# Designing a minibinder against a Psychroflexus DUF4286 protein

The target is a DUF4286 domain-containing protein from Psychroflexus.

Target sequence: MLIYNMTMNVDESIHLKWKQWLDESYIPSMLNTKKFSKALITQVMVNEEMGGITYSIQFTAPTESHLEAFQQVHKPKVESKFQQFKGKVVFFSSVLKVVSEH

Starting minibinder sequence: NNSSSSSEALLELLKYAVIIIARAVRERDEASLEKARRIVKEIEKEYGLSIEELKDILKENGMEDLEINFSDGEKIDMSIDELFDHVKDQ

Every structure and binding outcome described here comes from computational prediction, not from measurement.

1. What happens when Ser71Asn puts an amide into a binder loop? The result is a large predicted loss. Ser71 nestles against the target's Phe82, Phe85 and Val89, and hydrogen-bonds to the target backbone at Phe85, Lys86, Lys88 and Val89. With asparagine, the binder cannot be placed reliably, so there are no new contacts to compare. A reasonable inference is that this niche suits a compact hydroxyl group and cannot accommodate the longer amide.

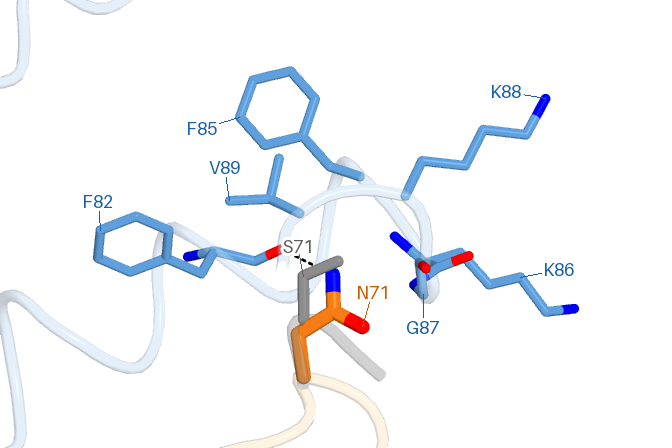
Ser71Asn, with the old side chain in gray, the new one in orange, and target residues Phe82, Phe85, Lys86, Gly87, Lys88 and Val89 in blue. Each close-up shows one of several predicted models, with close polar atoms joined by dashes; the description keeps to bonds found in a majority of the models.

2. How does Ile19Met, in the binder's first helix, compare with the starting design? It gives a predicted loss. Isoleucine rests on the target's strand residues Thr7, Asn9, Val90 and Phe92. Methionine keeps these and reaches Met8 and Phe91 too, while binder Arg23 gains a hydrogen bond to the backbone of target Asn9. Touching more residues does not help here, perhaps because the stiffer, branched isoleucine already fits the sheet.

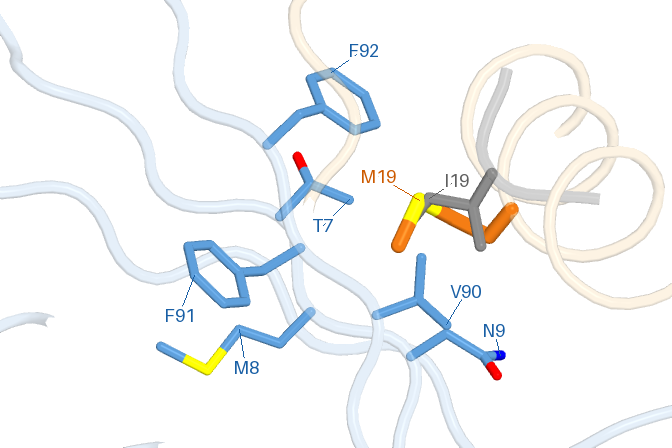
Ile19Met beside target residues Thr7, Met8, Asn9, Val90, Phe91 and Phe92.

3. What does removing a positive charge from the first helix with Arg23Gln do? Predicted binding stays about the same. Arginine hydrogen-bonds to the target's Asn9 and leans on its Val90. The shorter, neutral glutamine keeps only the Val90 contact, which suggests that arginine's hydrogen bond contributes little overall.

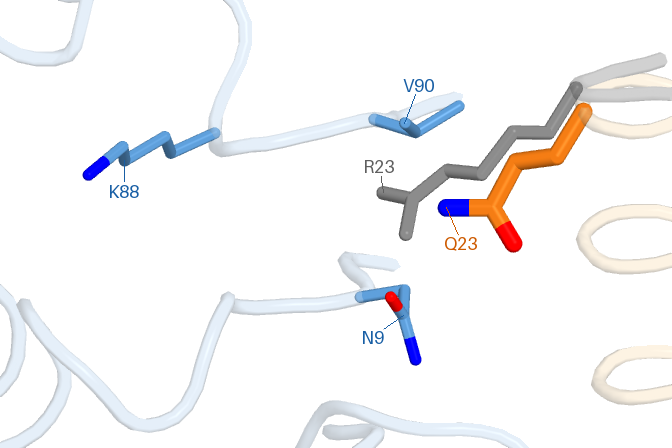
Arg23Gln with target residues Asn9, Lys88 and Val90.

4. And if Arg23Leu makes the same binder position nonpolar? Again there is no appreciable predicted change. Leucine's side chain cannot hydrogen-bond to target Asn9, but it still covers target Val90. Its hydrocarbon seems an adequate substitute for the stem of arginine, and the starting design remains the best so far.

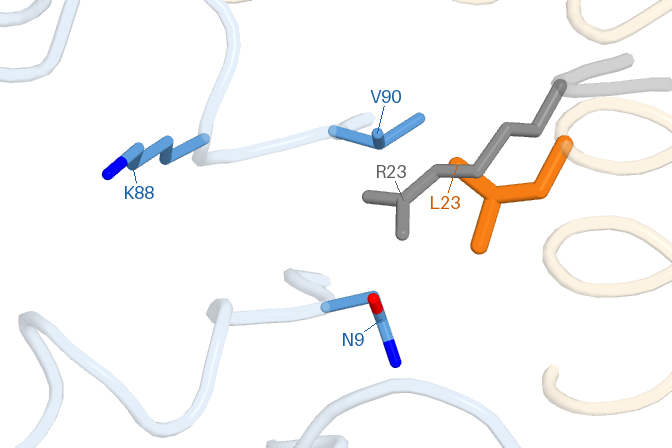
Arg23Leu with target residues Asn9, Lys88 and Val90.

5. What comes of Lys15Gln + Ile20Phe + Asp72His, two replacements in the first helix and one in a loop? Together they produce a predicted loss. Gln15 keeps lysine's contact with target Phe92, adding contact with Thr7 and a hydrogen bond to Ser94. Phe20 meets target Met50 as isoleucine did. His72 stays against target Lys86 and Gly87 but loses the backbone hydrogen bond to Lys86, and binder Ser71 loses its bonds to the target backbone at Phe85 and Lys86. The loosened loop may outweigh new contacts elsewhere, though no single replacement can be blamed.

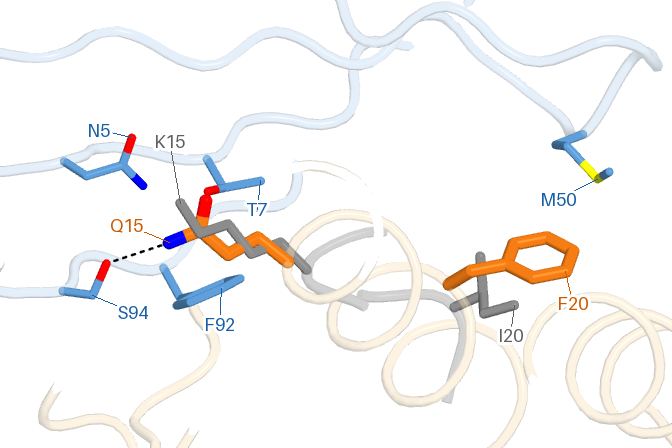
Lys15Gln and Ile20Phe with target residues Asn5, Thr7, Met50, Phe92 and Ser94.

6. Does Glu67Val, in the binder's first strand, make a difference? The prediction is essentially unchanged. Glutamate only grazes the target's Lys75, Phe91 and Phe92, and valine just brushes the two phenylalanines. Valine generally suits strands, but this position appears too peripheral for the swap to matter.

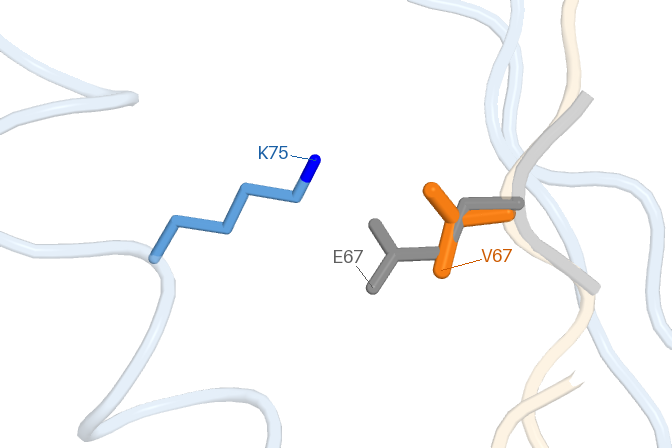
Glu67Val near target residue Lys75.

7. How does the first helix respond to Glu12Leu + Ile20Ala + Arg23Ala? This design is predicted to be about level with the best design so far. Leu12 touches target Val44 as glutamate did, and Ala20 still meets target Met50, now joined by binder Ile19. Ala23 gives up the target's Asn9 and Val90 and only skims Met50. These replacements may each be tolerated, or their effects may cancel.

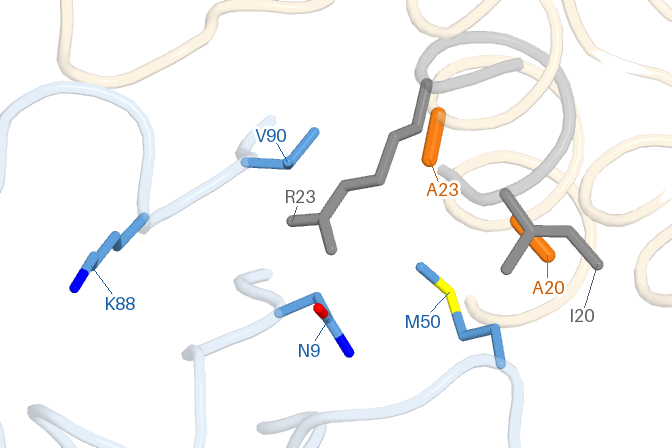
Arg23Ala and Ile20Ala with target residues Asn9, Met50, Lys88 and Val90.

8. What if Arg23Lys keeps the charge on the first helix but changes its shape? This brings a predicted gain, and Lys23 is carried forward. Lysine retains the hydrogen bond to target Asn9 and the contact with Val90, and adds a hydrogen bond to the backbone of target Met50, although binder Ile19 slips off target Thr7. Since glutamine and leucine merely match arginine, the benefit probably comes from where lysine places its amino group.

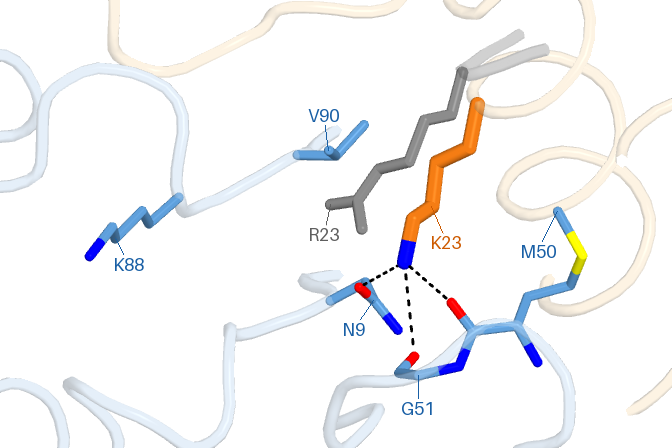
Arg23Lys with target residues Asn9, Met50, Gly51, Lys88 and Val90.

9. How does Arg26Leu + Ile39Lys + Ile68Met fare, changing the first helix, second helix and first strand respectively? A predicted loss follows. Arg26 and Ile39 lightly touch target Gly87 and Met50 respectively, and neither replacement holds a lasting contact. Met68 settles on target Phe92, which isoleucine only brushed. Binder Ile19 and Asn69 gain interactions, but Ser71 loses a hydrogen bond to the backbone of target Lys86. That missing bond, or a charge near the nonpolar Met50, could be responsible, but the effects cannot be separated.

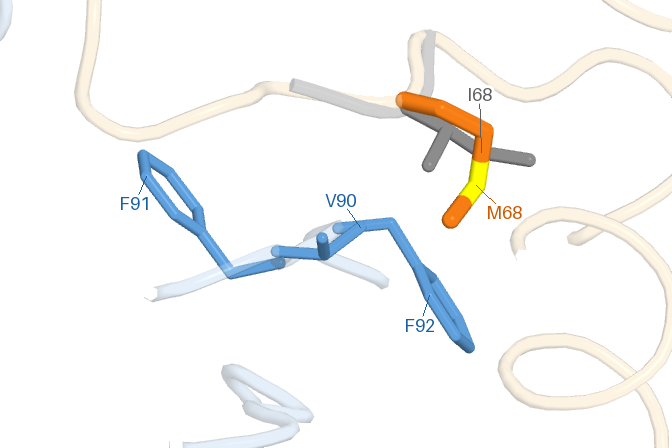
Ile68Met with target residues Val90, Phe91 and Phe92.

10. Does adding a hydroxyl to the first helix with Ala24Ser matter? Predicted binding holds steady. Alanine has no consistent contact with the target, and serine merely grazes target Met50. The hydroxyl finds no hydrogen-bond partner across the interface, and Ala24 stays.

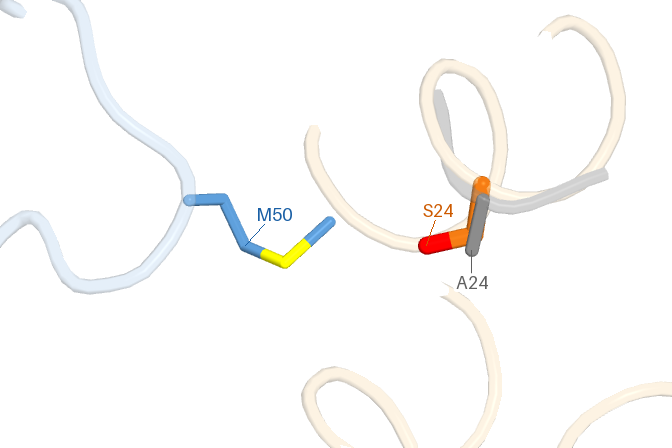
Ala24Ser near target residue Met50.

11. What is the effect of Ile19Leu + Ile39Val + Ser71Ala, spread over two helices and a loop? The combination registers a predicted loss. Leu19 extends isoleucine's contacts to target Thr7, Met8 and Phe91, while Val39 remains at the fringe of target Met50. Ala71 keeps its place against target Phe82, Phe85 and Val89, but lacks the hydroxyl that bonded to the target backbone. That is a plausible cause, yet leucine could share the blame, since it covers the same residues as methionine in design 2.

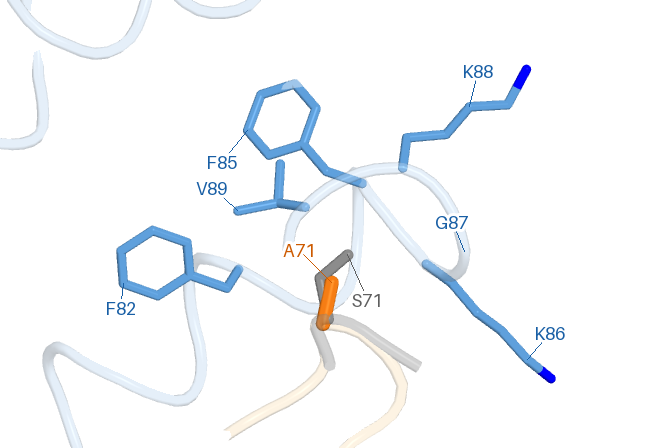
Ser71Ala with target residues Phe82 and Phe85 through Val89.

12. What does Asn2His do at the binder's amino-terminal end? It leaves the prediction about where it was. Neither asparagine nor histidine stays in contact with the target, so the new ring has little opportunity to affect the interface.

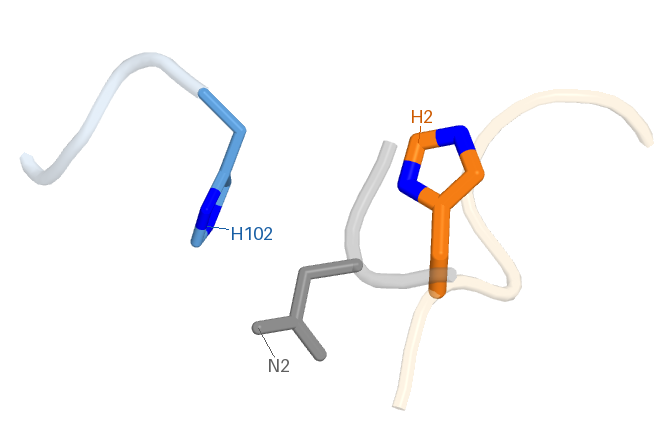
Asn2His shown with target residue His102.

13. How does an aromatic ring in the first helix, from Glu12Phe, work out? The outcome is a predicted loss. In the best design so far, glutamate lightly touches the target's Val44 and Ser56. Phenylalanine presses against Ser56, and binder Ser71 loses a hydrogen bond to the backbone of target Lys86. Leucine is tolerated here in design 7, alongside other replacements, so the ring's bulk is a likelier cause than the missing charge.

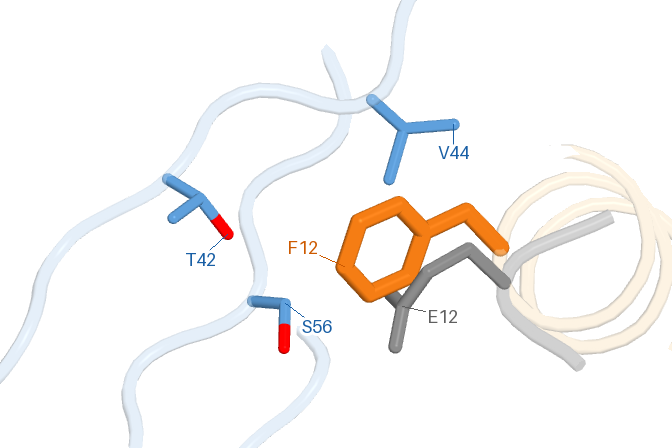
Glu12Phe with target residues Thr42, Val44 and Ser56.

14. What follows when Ser71Pro stiffens the binder loop? The predicted loss is large. Proline touches target Lys86, Gly87 and Val89, but loses Phe82, Phe85 and all of serine's hydrogen bonds. Binder Asp72 also pulls away from target Lys86 and Gly87. Proline has neither a hydroxyl nor a backbone NH to donate, which probably makes it a poor partner for this stretch of target backbone.

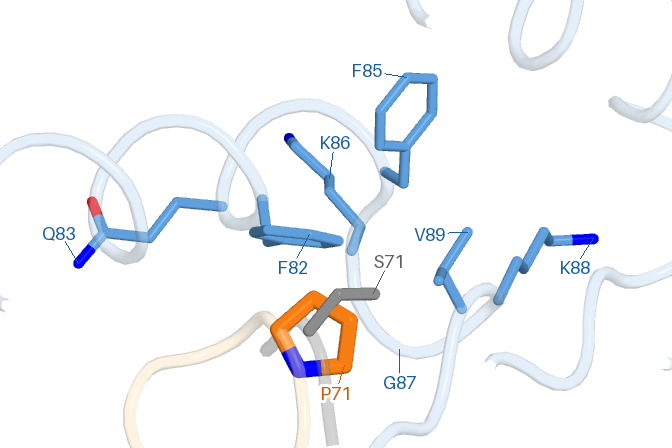
Ser71Pro with target residues Phe82, Gln83 and Phe85 through Val89.

15. What about Ser71Thr, which adds a methyl group at the same place? It yields a predicted gain, and Thr71 joins Lys23 in the best design so far. Threonine keeps contact with target Phe82 and Val89 and trades Phe85 for Phe91. Its hydroxyl bonds to the target backbone at Gly87 and Val89, and its own backbone pairs with Lys86 and Gly87, though binder Asp72 no longer rests on Lys86. Threonine seems to preserve the polar anchor while fitting the neighboring aromatic rings better.

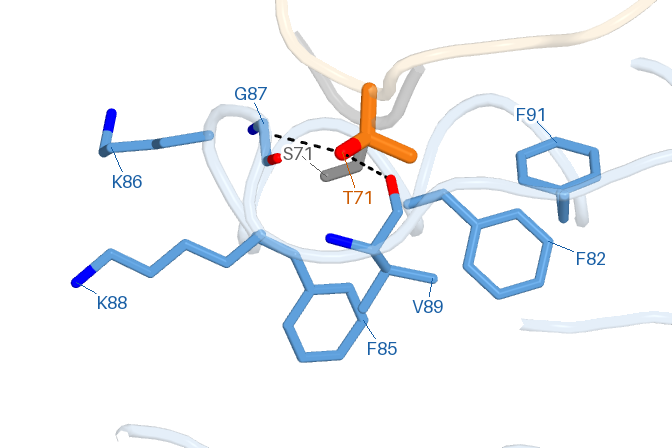
Ser71Thr with target residues Phe82, Phe85 through Val89, and Phe91.

16. Where does Asn1Ser + Tyr16His + Ile20Met lead, altering the binder's tip and first helix? It leads to a predicted gain, and all three are carried forward. Position 1 has no stable target contact either way. Tyr16 touches target Val46 and hydrogen-bonds to the Met50 backbone. His16 does both, and also lies against target Met50 and Thr54 and hydrogen-bonds to Thr54. Binder position 20 shifts from target Met50 to Gly51. Histidine's smaller ring, with its two nitrogens, is an appealing explanation, but its contribution is not isolated.

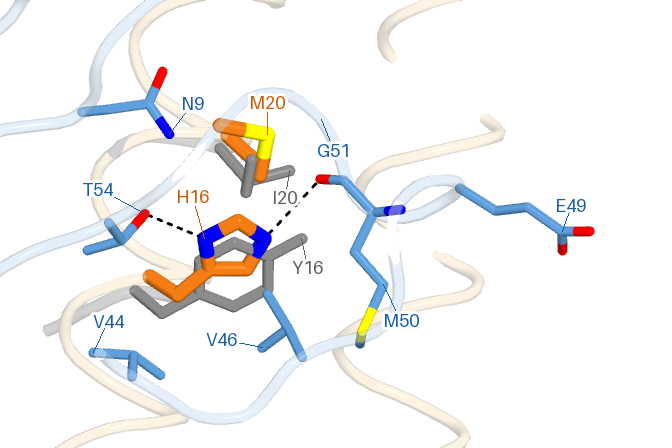
Tyr16His and Ile20Met with target residues including Val46, Met50, Gly51 and Thr54.

17. How does Ile39Trp + Gly62Leu + Asp72His turn out, enlarging side chains in the second helix and two loops? It causes a large predicted loss. Trp39 spreads from target Met50 onto Val46 and Glu48, Leu62 firms up a faint contact with target Ser94, and His72 touches target Lys86 as well as Gly87. However, binder Lys15 loses its hydrogen bonds to target Asn5 and Ser56, and binder Met20 moves from target Gly51 to Met50. The added bulk may displace the first helix, or the loop may need glycine's flexibility; which replacement matters is unresolved.

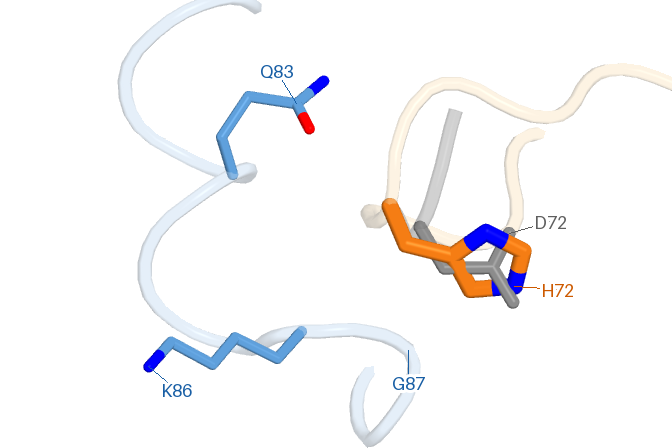
Asp72His with target residues Gln83, Lys86 and Gly87.

18. What happens if Thr71Ser restores the loop's serine, now that the first helix has changed? The reversal is a predicted loss, so Thr71 stays. Serine regains target Phe85 and a bond to the Lys88 backbone, but gives up Phe91 and the hydrogen bonds to Lys86 and Gly87. Binder Lys15 also loses its bond to target Ser56. Threonine is thus favored in two sequence backgrounds, supporting the idea that its methyl group helps seat the loop.

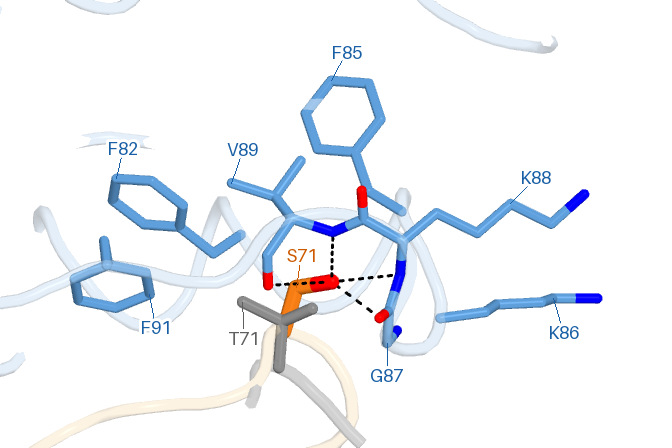
Thr71Ser with target residues Phe82, Phe85 through Val89, and Phe91.

The best design overall is design 16, which carries Asn1Ser + Tyr16His + Ile20Met + Arg23Lys + Ser71Thr. It shows a large predicted gain over the start, and its interface is modelled with confidence.

Final sequence: SNSSSSSEALLELLKHAVIMIAKAVRERDEASLEKARRIVKEIEKEYGLSIEELKDILKENGMEDLEINFTDGEKIDMSIDELFDHVKDQ

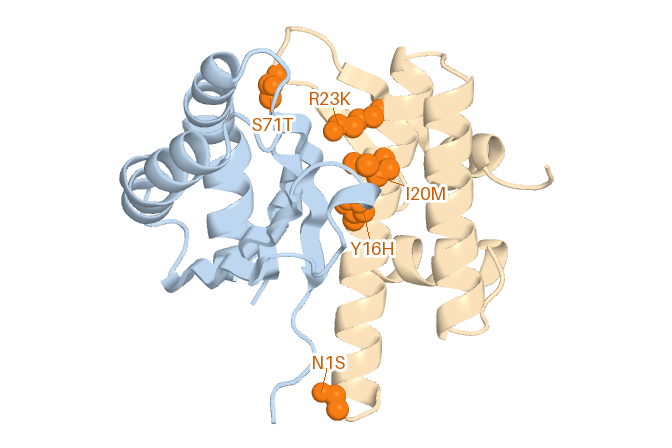
The final complex, with the target in pale blue, the binder in pale orange, and side chains that differ from the start as orange spheres.

The predictions most clearly favor a small hydroxyl-bearing side chain at binder position 71, ideally threonine, which bonds to the target backbone at Gly87 and Val89 and touches Phe82 and Phe91. Nearby, binder Asn69 pairs its backbone with target Phe91. The binder's nonpolar Val18, Ile19, Met63, Leu66 and Phe70 cover the patch formed by target Val90 and Phe92, with isoleucine preferred over methionine at 19.

Along the first helix, the predictions favor lysine at 23, reaching target Asn9 and Val90, and the pair His16 and Met20, set against target Val46, Met50, Gly51 and Thr54. Binder Lys15, which bonds to target Asn5 and Ser56, looks worth keeping, though it is never replaced alone. The replacements to avoid are asparagine or proline at 71 and phenylalanine at 12. Histidine at 72 deserves caution, since it appears only in combinations with predicted losses. More broadly, the predictions disfavor extra contact that comes at the expense of the hydrogen bonds made by binder positions 15 and 71.